Side-chain choices in a minibinder for Septum-promoting GTP-binding protein 1

How does a small protein cover a mostly oily surface while accommodating the charges scattered around it? That is the problem posed by this site on Septum-promoting GTP-binding protein 1 from Phaffomycetaceae, where a helix, several strands and a loop present nonpolar side chains alongside lysines and polar backbone groups.

The target sequence is: MSRVQVKVALIGDSQIGKTSLMVKYVNNSFDEDYKKTLGVNFMEKSIELGTTDIKFSVYDLGGAQEFVNMLPLTTDGAVAVVFLFDLTKLQTLSSIKEWFKLVRAQNKTAIPMLVGTKYDLFLEMPKSYQEEVTSQSLKYAKAMKSSLIFTSSSNSINVQKVFKILTCSAFDLQISIPEISNVGEPILLYKDL

The starting binder, an 81-residue minibinder with three helices, is: QRPKKTFDLSRDFSDEDMELLELSFIFLAIARDNEGKKDPDFLIDITDRVIKVLQDFVKGKLTVEQSKEKVKELIIELVNN

Here is the predicted structure of the unmutated complex.
């Protein structure tokens, strides 16, 4: 039996590995059974295709700075790296710049995606704050050549969009989902980034 | 080097299509891991065949189940060659 590993890394200050959104996508084998190794949360789904056993692995490096030395382990061989920041905490977006540089030192081909979380709380903040975060998020996404999505913890549709966009970007497929770029709306940008 | 293919997908992938997208992503990951390890002409050809399946699905020429089976077969072919 052939064994193949497909790896996706989640990196940032969000609690993404604890959300039901990822459990819903990866399936019930993901069942919030976290396996911790060297400060990295690990989730796995097995898929059997004939004589081939495929391990779809999601590595979640939490936002704690003491785990930065585990970044190579998390991202080596990853096909995609999802960078998560908290829309209500601008400092978490600033950390993405350093994390992206470190990832690219180890993995030059992984498809990046930039995800701003807690969108529902973000909408309650001052408009000047919303404008600043949105503007900086756009700058970072363009510099990374990454798609940009703002998501809410209560809105599971955005997990599906993350994987749709990752897949379509990987095959250079054009997505018909309308882009949303207006401040105060759930940002969704993936074209020509 | 893998050639880029661009085509118009006027249909959005629905929630029930997520397994097809997952299989397609798995195919890509395996193909990328094999760059420099397998014949580049083979990798280009098999990738073009996956793209054709996705195109036929979006245009309604294949059902989601037919498309999933075709992508599964291409993954097995990629791994075994």
């Amino acid at each position: 039996m052939s064994r193949v590993q497909v790896k996706v890394a989640l990196i940032g200050d969000s609690q993404i590995g604890k959300t039901s959104l990822m459990v819903k996508y990866v399936n019930n084998s993901f069942d919030e059974d976290y396996k911790k190794t060297l400060g990295v949360n690990f989730m796995e789904k097995s898929i059997e295709l004939g004589t081939t056993d495929i391990k779809f692995s999601v590595y979640d490096l939490g936002g704690a700075q003491e785990f930065v030395n585990m970044l190579p382990l998390t991202t080596d061989g990853a096909v995609a790296v999802v960078f998560l920041f908290d829309l209500t905490k601008l400092q978490t977006l600033s950390s993405i710049k350093e994390w992206f540089k470190l990832v690219r030192a180890q993995n030059k081909t992984a498809i990046p995606m930039l995800v701003g979380t807690k969108y529902d709380l973000f909408l309650e903040m001052p408009k000047s704050y919303q404008e600043e975060v949105t503007s900086q998020s756009l700058k970072y996404a363009k510099a990374m050549k990454s798609s940009l999505i703002f998501t809410s913890s209560s809105n599971s549709i955005n997990v599906q969009k993350v994987f749709k966009i990752l897949t379509c970007s990987a095959f250079d497929l054009q997505i018909s989902i309308p882009e949303i770029s207006n401040v105060g709306e759930p940002i969704l940008l993936y074209k020509d980034l | 080097q893998r050639p880029k293919k661009t085509f118009d997908l006027s249909r959005d992938f629905s929630d029930e299509d997520m397994e097809l997208l997952e299989l397609s992503f798995i195919f890509l990951a395996i193909a990328r891991d094999n760059e420099g390890k397998k014949d580049p002409d083979f990798l280009i050809d098999i990738t073009d065949r996956v793209i054709k399946v996705l195109q036929d699905f979006v245009k309604g020429k294949l059902t989601v189940e037919q498309s999933k089976e075709k992508v599964k077969e291409l993954i097995i072919e990629l791994v075994n060659n």

All structures and effects on binding described here are computed from predicted complexes, not measured. Each mutant is made from the running best and compared with it, beginning with the starting binder.

What does F25P do in the binder's first helix?

Prediction: Binding is expected to weaken. Binder F25 rests against target V8, F56, V79 and L166, whereas the proline mutant cannot be placed reliably on the target. Proline removes the aromatic ring and a backbone hydrogen-bond donor, so both packing and helix shape may suffer.

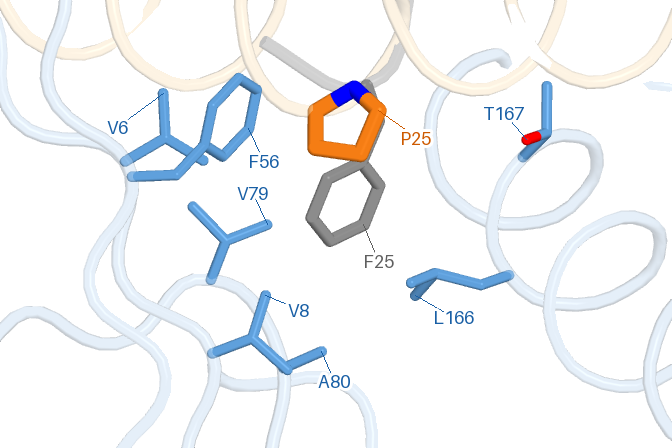
F25P near target V8, F56, V79 and L166, with the old side chain gray, the new one orange and target residues blue. Here and below, any dashes link polar atoms that lie close in one sampled model; some don't hold up in repeat predictions, and the text doesn't count them.

How does glutamine fare at the same position, in F25Q?

Prediction: This mutant is inferior by the score, with no dependable binding arrangement. Glutamine is comfortable in helices, which suggests that keeping the helix is not enough. Its polar amide probably makes a poor partner for the target's nonpolar cluster.

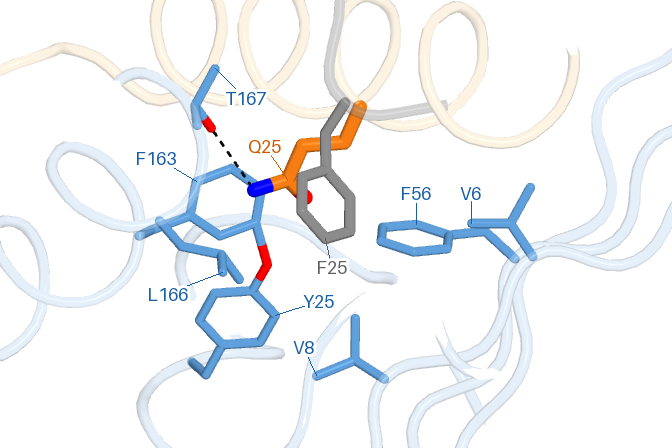
F25Q with target V8, F56, F163 and L166.

What about a positive charge there, with F25K?

Prediction: Modelled affinity decreases, and the binder's placement is uncertain. Lysine offers a long hydrocarbon stem, but following the phenylalanine into the cluster would likely mean stripping water from its charged tip.

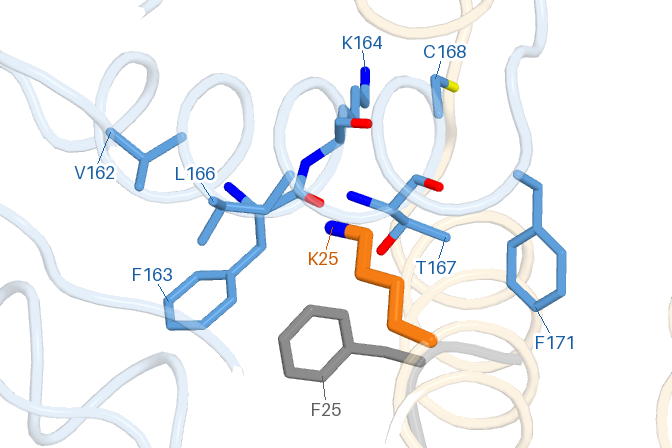
F25K laid onto the starting binder's pose, near target F163, L166 and T167.

What happens when F13W in the binder's opening loop accompanies R32E in its first helix?

Prediction: The pair is predicted to diminish binding. Binder F13 originally leans on target K164, while binder R32 touches target I111 and hydrogen-bonds to the backbone of T109. The mutant yields no trustworthy complex. Glutamate cannot donate that hydrogen bond and tryptophan needs more room, so either could be responsible.

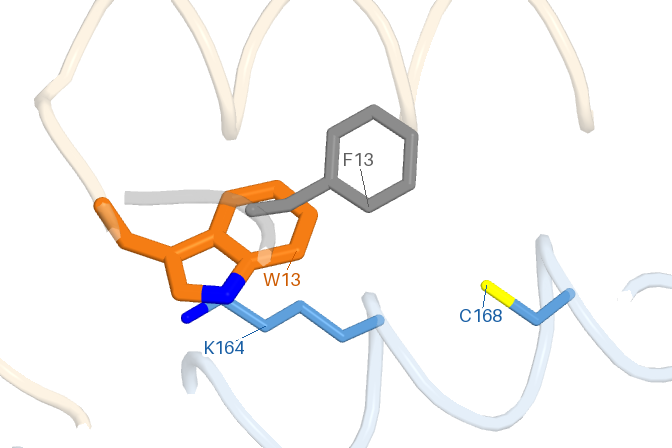
F13W overlaid on the starting binder's pose, beside target K164 and C168.

How do two aromatic substitutions, F25Y and R32F, compare with the running best?

Prediction: Computed affinity is lower, and no clear docking emerges. Tyrosine keeps the ring at binder position 25 but brings a hydroxyl to a nonpolar setting. Phenylalanine at 32 cannot reproduce arginine's hydrogen bond to target T109. Their effects are not separated here.

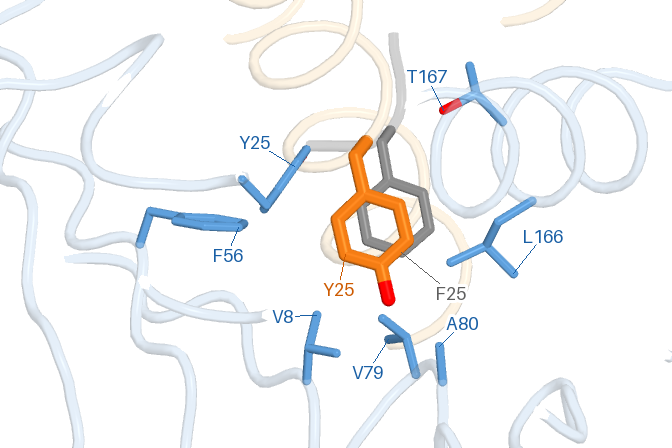
F25Y with target V8, F56, V79 and L166.

What follows from L21N, one turn along the binder's helix from F25?

Prediction: The modelled interaction gets weaker. Binder L21 lies against target K164 and T167, but the asparagine mutant has no convincing placement. Lysine and threonine both have carbon surfaces, which leucine probably covers better than a small amide can.

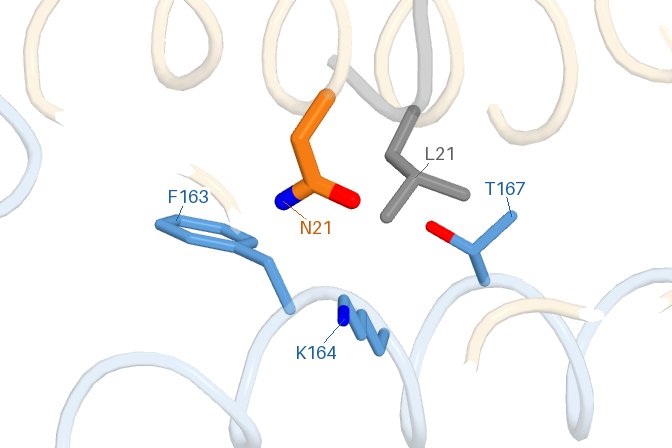
L21N beside target F163, K164 and T167.

What if L9N in the binder's loop is combined with I75W in its third helix?

Prediction: By the score, the combination is inferior. Binder L9 only grazes target I175 and S176, and binder I75 meets target L49. The mutant's geometry is too uncertain to show whether added polarity or added bulk matters more.

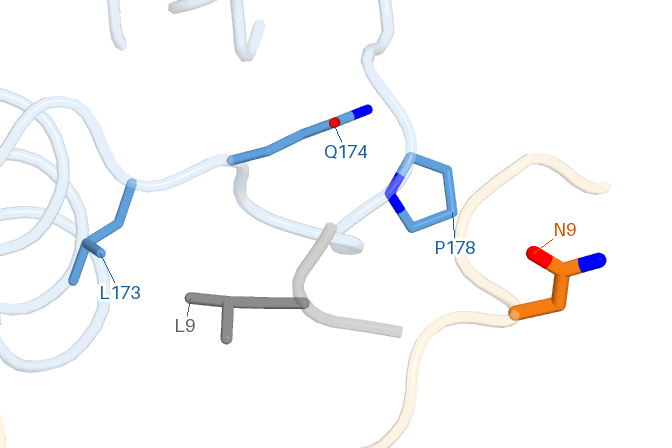
L9N superimposed on the starting binder's pose, near target L173, Q174 and P178.

How does M18Y, early in the first helix, affect binding?

Prediction: Expected affinity is about the same. Binder M18 contacts target Q160 and F163, while tyrosine keeps F163 and reaches the target's own L21 and Y25. The exchange appears to be roughly even, and it is not carried forward.

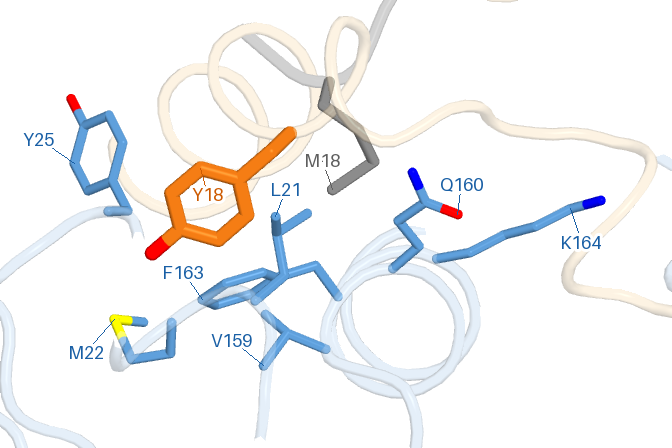
M18Y among target L21, Y25, Q160 and F163.

What do two leucines, I26L and R32L, do in that helix?

Prediction: Together they lower the predicted affinity, and leave the docking unresolved. In the running best, binder I26 sits against target V6 and I54. Leucine changes the branching there and, at position 32, removes the hydrogen-bonding group. Every R32 substitution so far comes with another change, so arginine's importance remains an inference.

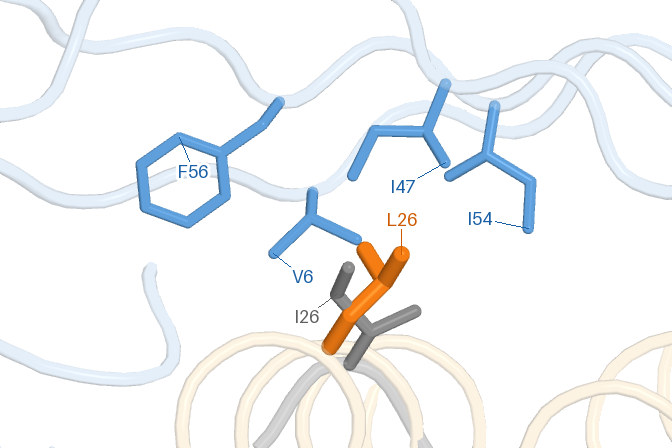
I26L with target V6, I47, I54 and F56.

And what of L9E paired with I26M?

Prediction: Binding is predicted to diminish, with no reliable complex to inspect. Glutamate adds charge to the binder's loop, while methionine puts a more flexible chain opposite the target's strands. The contacts cannot tell us which matters.

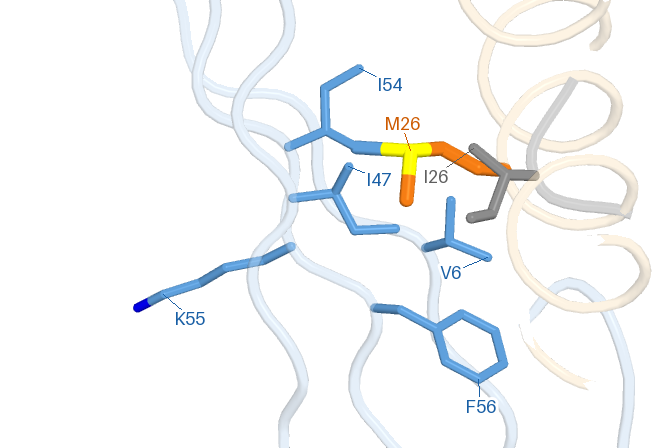
I26M near target V6, I54 and F56.

What does a larger ring do in the first helix, with F27W?

Prediction: The modelled interaction is essentially unchanged. Both side chains touch target F171, so the position seems to tolerate extra bulk without profiting from it. The starting binder remains the running best.

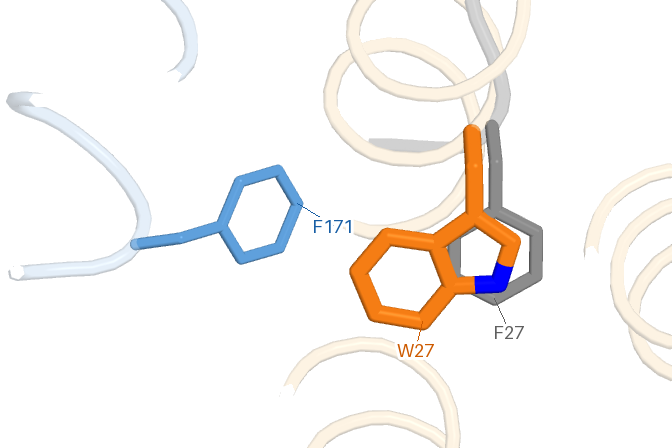
F27W beside target F171.

How does a charge reversal in the loop, K5E, combine with F25A?

Prediction: Computed affinity decreases. Binder K5 makes only glancing contact with target D172, and the mutant lacks a credible placement. Losing the F25 ring is a plausible cause given the single substitutions there, although glutamate might also be repelled by D172.

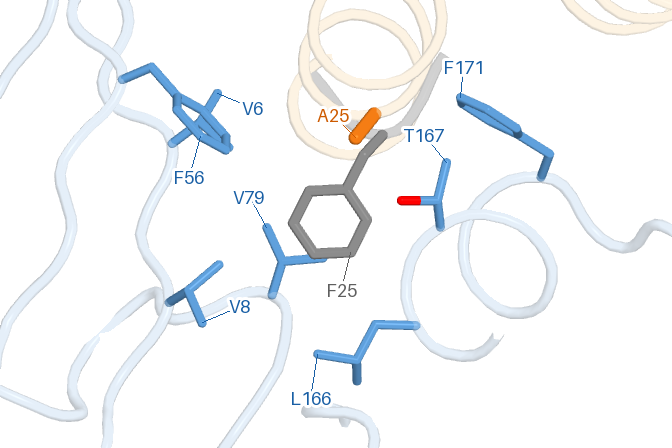
F25A with target V8, F56, V79 and L166.

What happens with L28A, also in the first helix?

Prediction: The modelled interaction gets much stronger, and this mutant becomes the running best. Alanine touches target A170 and F171, just as leucine does. Elsewhere, binder K4 now rests on target Q174, and binder K5 and F7 form backbone-to-backbone hydrogen bonds with that residue. Binder I26 loses its contact with target V6.

Leucine may be too bulky here. A methyl group could let the helix settle and the two proteins' loops pair up, which would explain why the new contacts appear away from the substitution.

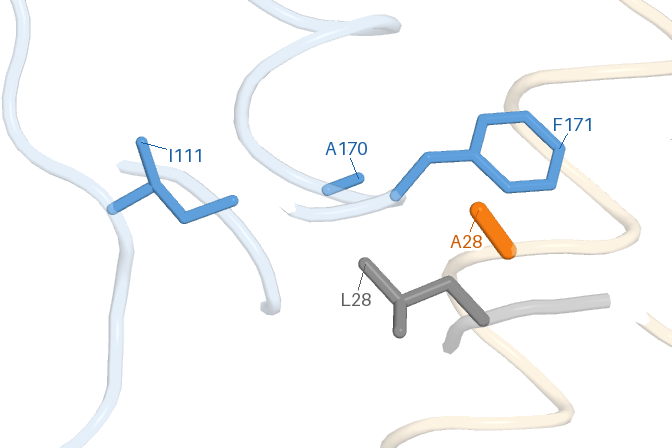
L28A with target I111, A170 and F171.

With A28 in place, what do M18V and F25L do?

Prediction: This mutant is inferior to the running best by the score. Valine at binder position 18 keeps target Y25 and F163 but loses Q160. Leucine at 25 retains target F56, F163, L166 and T167, but no longer reaches V6, V8, V79 or A170. Reach seems to matter as well as oiliness, though neither substitution is tested alone.

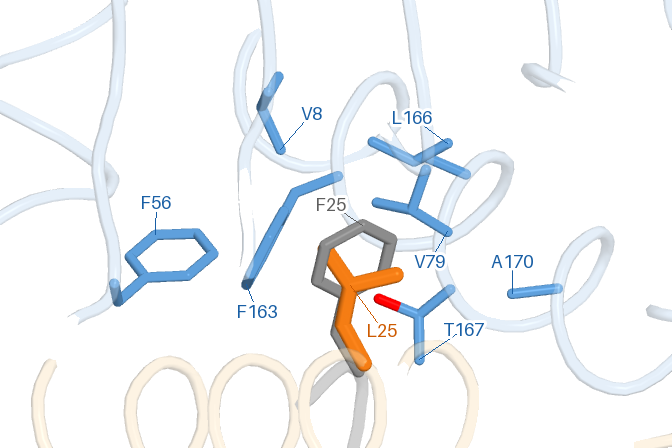
F25L among target V8, F56, V79, F163 and L166.

What comes of F7V in the binder's loop together with V50A in its second helix?

Prediction: The pair is predicted to boost binding, and both join L28A in the running best. Binder V7 keeps the contact with target L173 and a hydrogen bond to S176, but lacks F7's backbone-to-backbone bonds with target Q174 and S176. Binder A50, like valine, touches target F171.

Binder L9 gains a backbone hydrogen bond to target S176, and target I54 now meets binder I75 instead of I26. Smaller side chains may permit a better overall fit, but neither can take the credit alone.

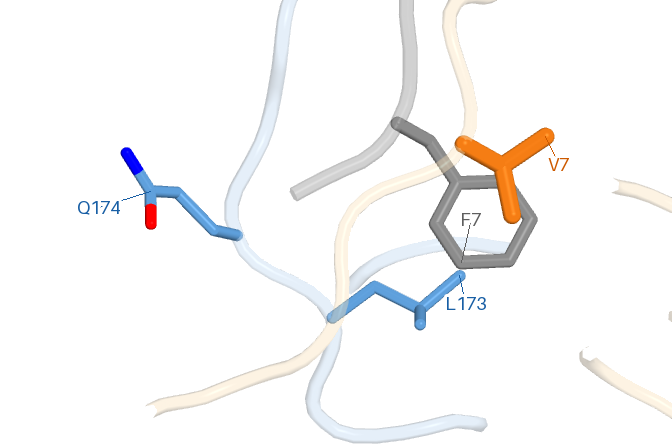
F7V beside target L173 and Q174.

The overall best carries F7V, L28A and V50A, and its predicted affinity is far higher than the starting binder's. Its sequence is: QRPKKTVDLSRDFSDEDMELLELSFIFAAIARDNEGKKDPDFLIDITDRAIKVLQDFVKGKLTVEQSKEKVKELIIELVNN

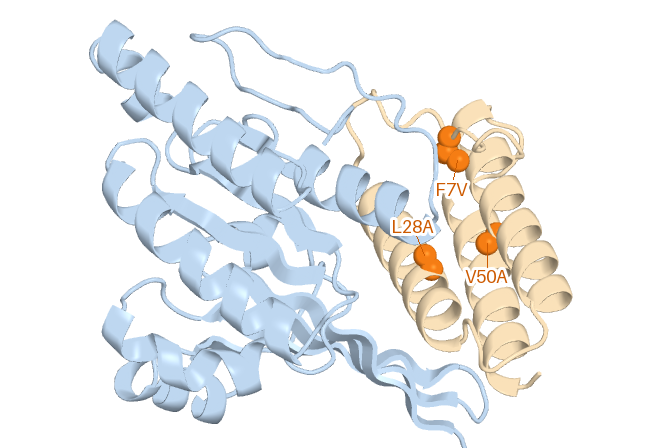
The final complex, with the target pale blue, the binder pale orange and the side chains of F7V, L28A and V50A as orange spheres.

The predictions favor phenylalanine at binder position 25, reaching target V8, F56, V79 and L166, supported by leucine at 21. Opposite target A170 and F171 they favor a small residue, alanine, at binder position 28. Valine at 7 and alanine at 50 are favored as a pair, while positions 18 and 27 accept larger aromatics without clear gain.

Around this core, the best model keeps the binder's loop hydrogen-bonded to target Q174 and S176, salt bridges from binder K4 and E22 to target D172 and K45 respectively, and the third helix against target L49. The predictions argue against proline, polar or charged residues at 25, asparagine at 21 and leucine's bulk at 28. Binder L9, F13, I26, R32 and I75 are sensible to keep, although the evidence for each comes only from paired substitutions.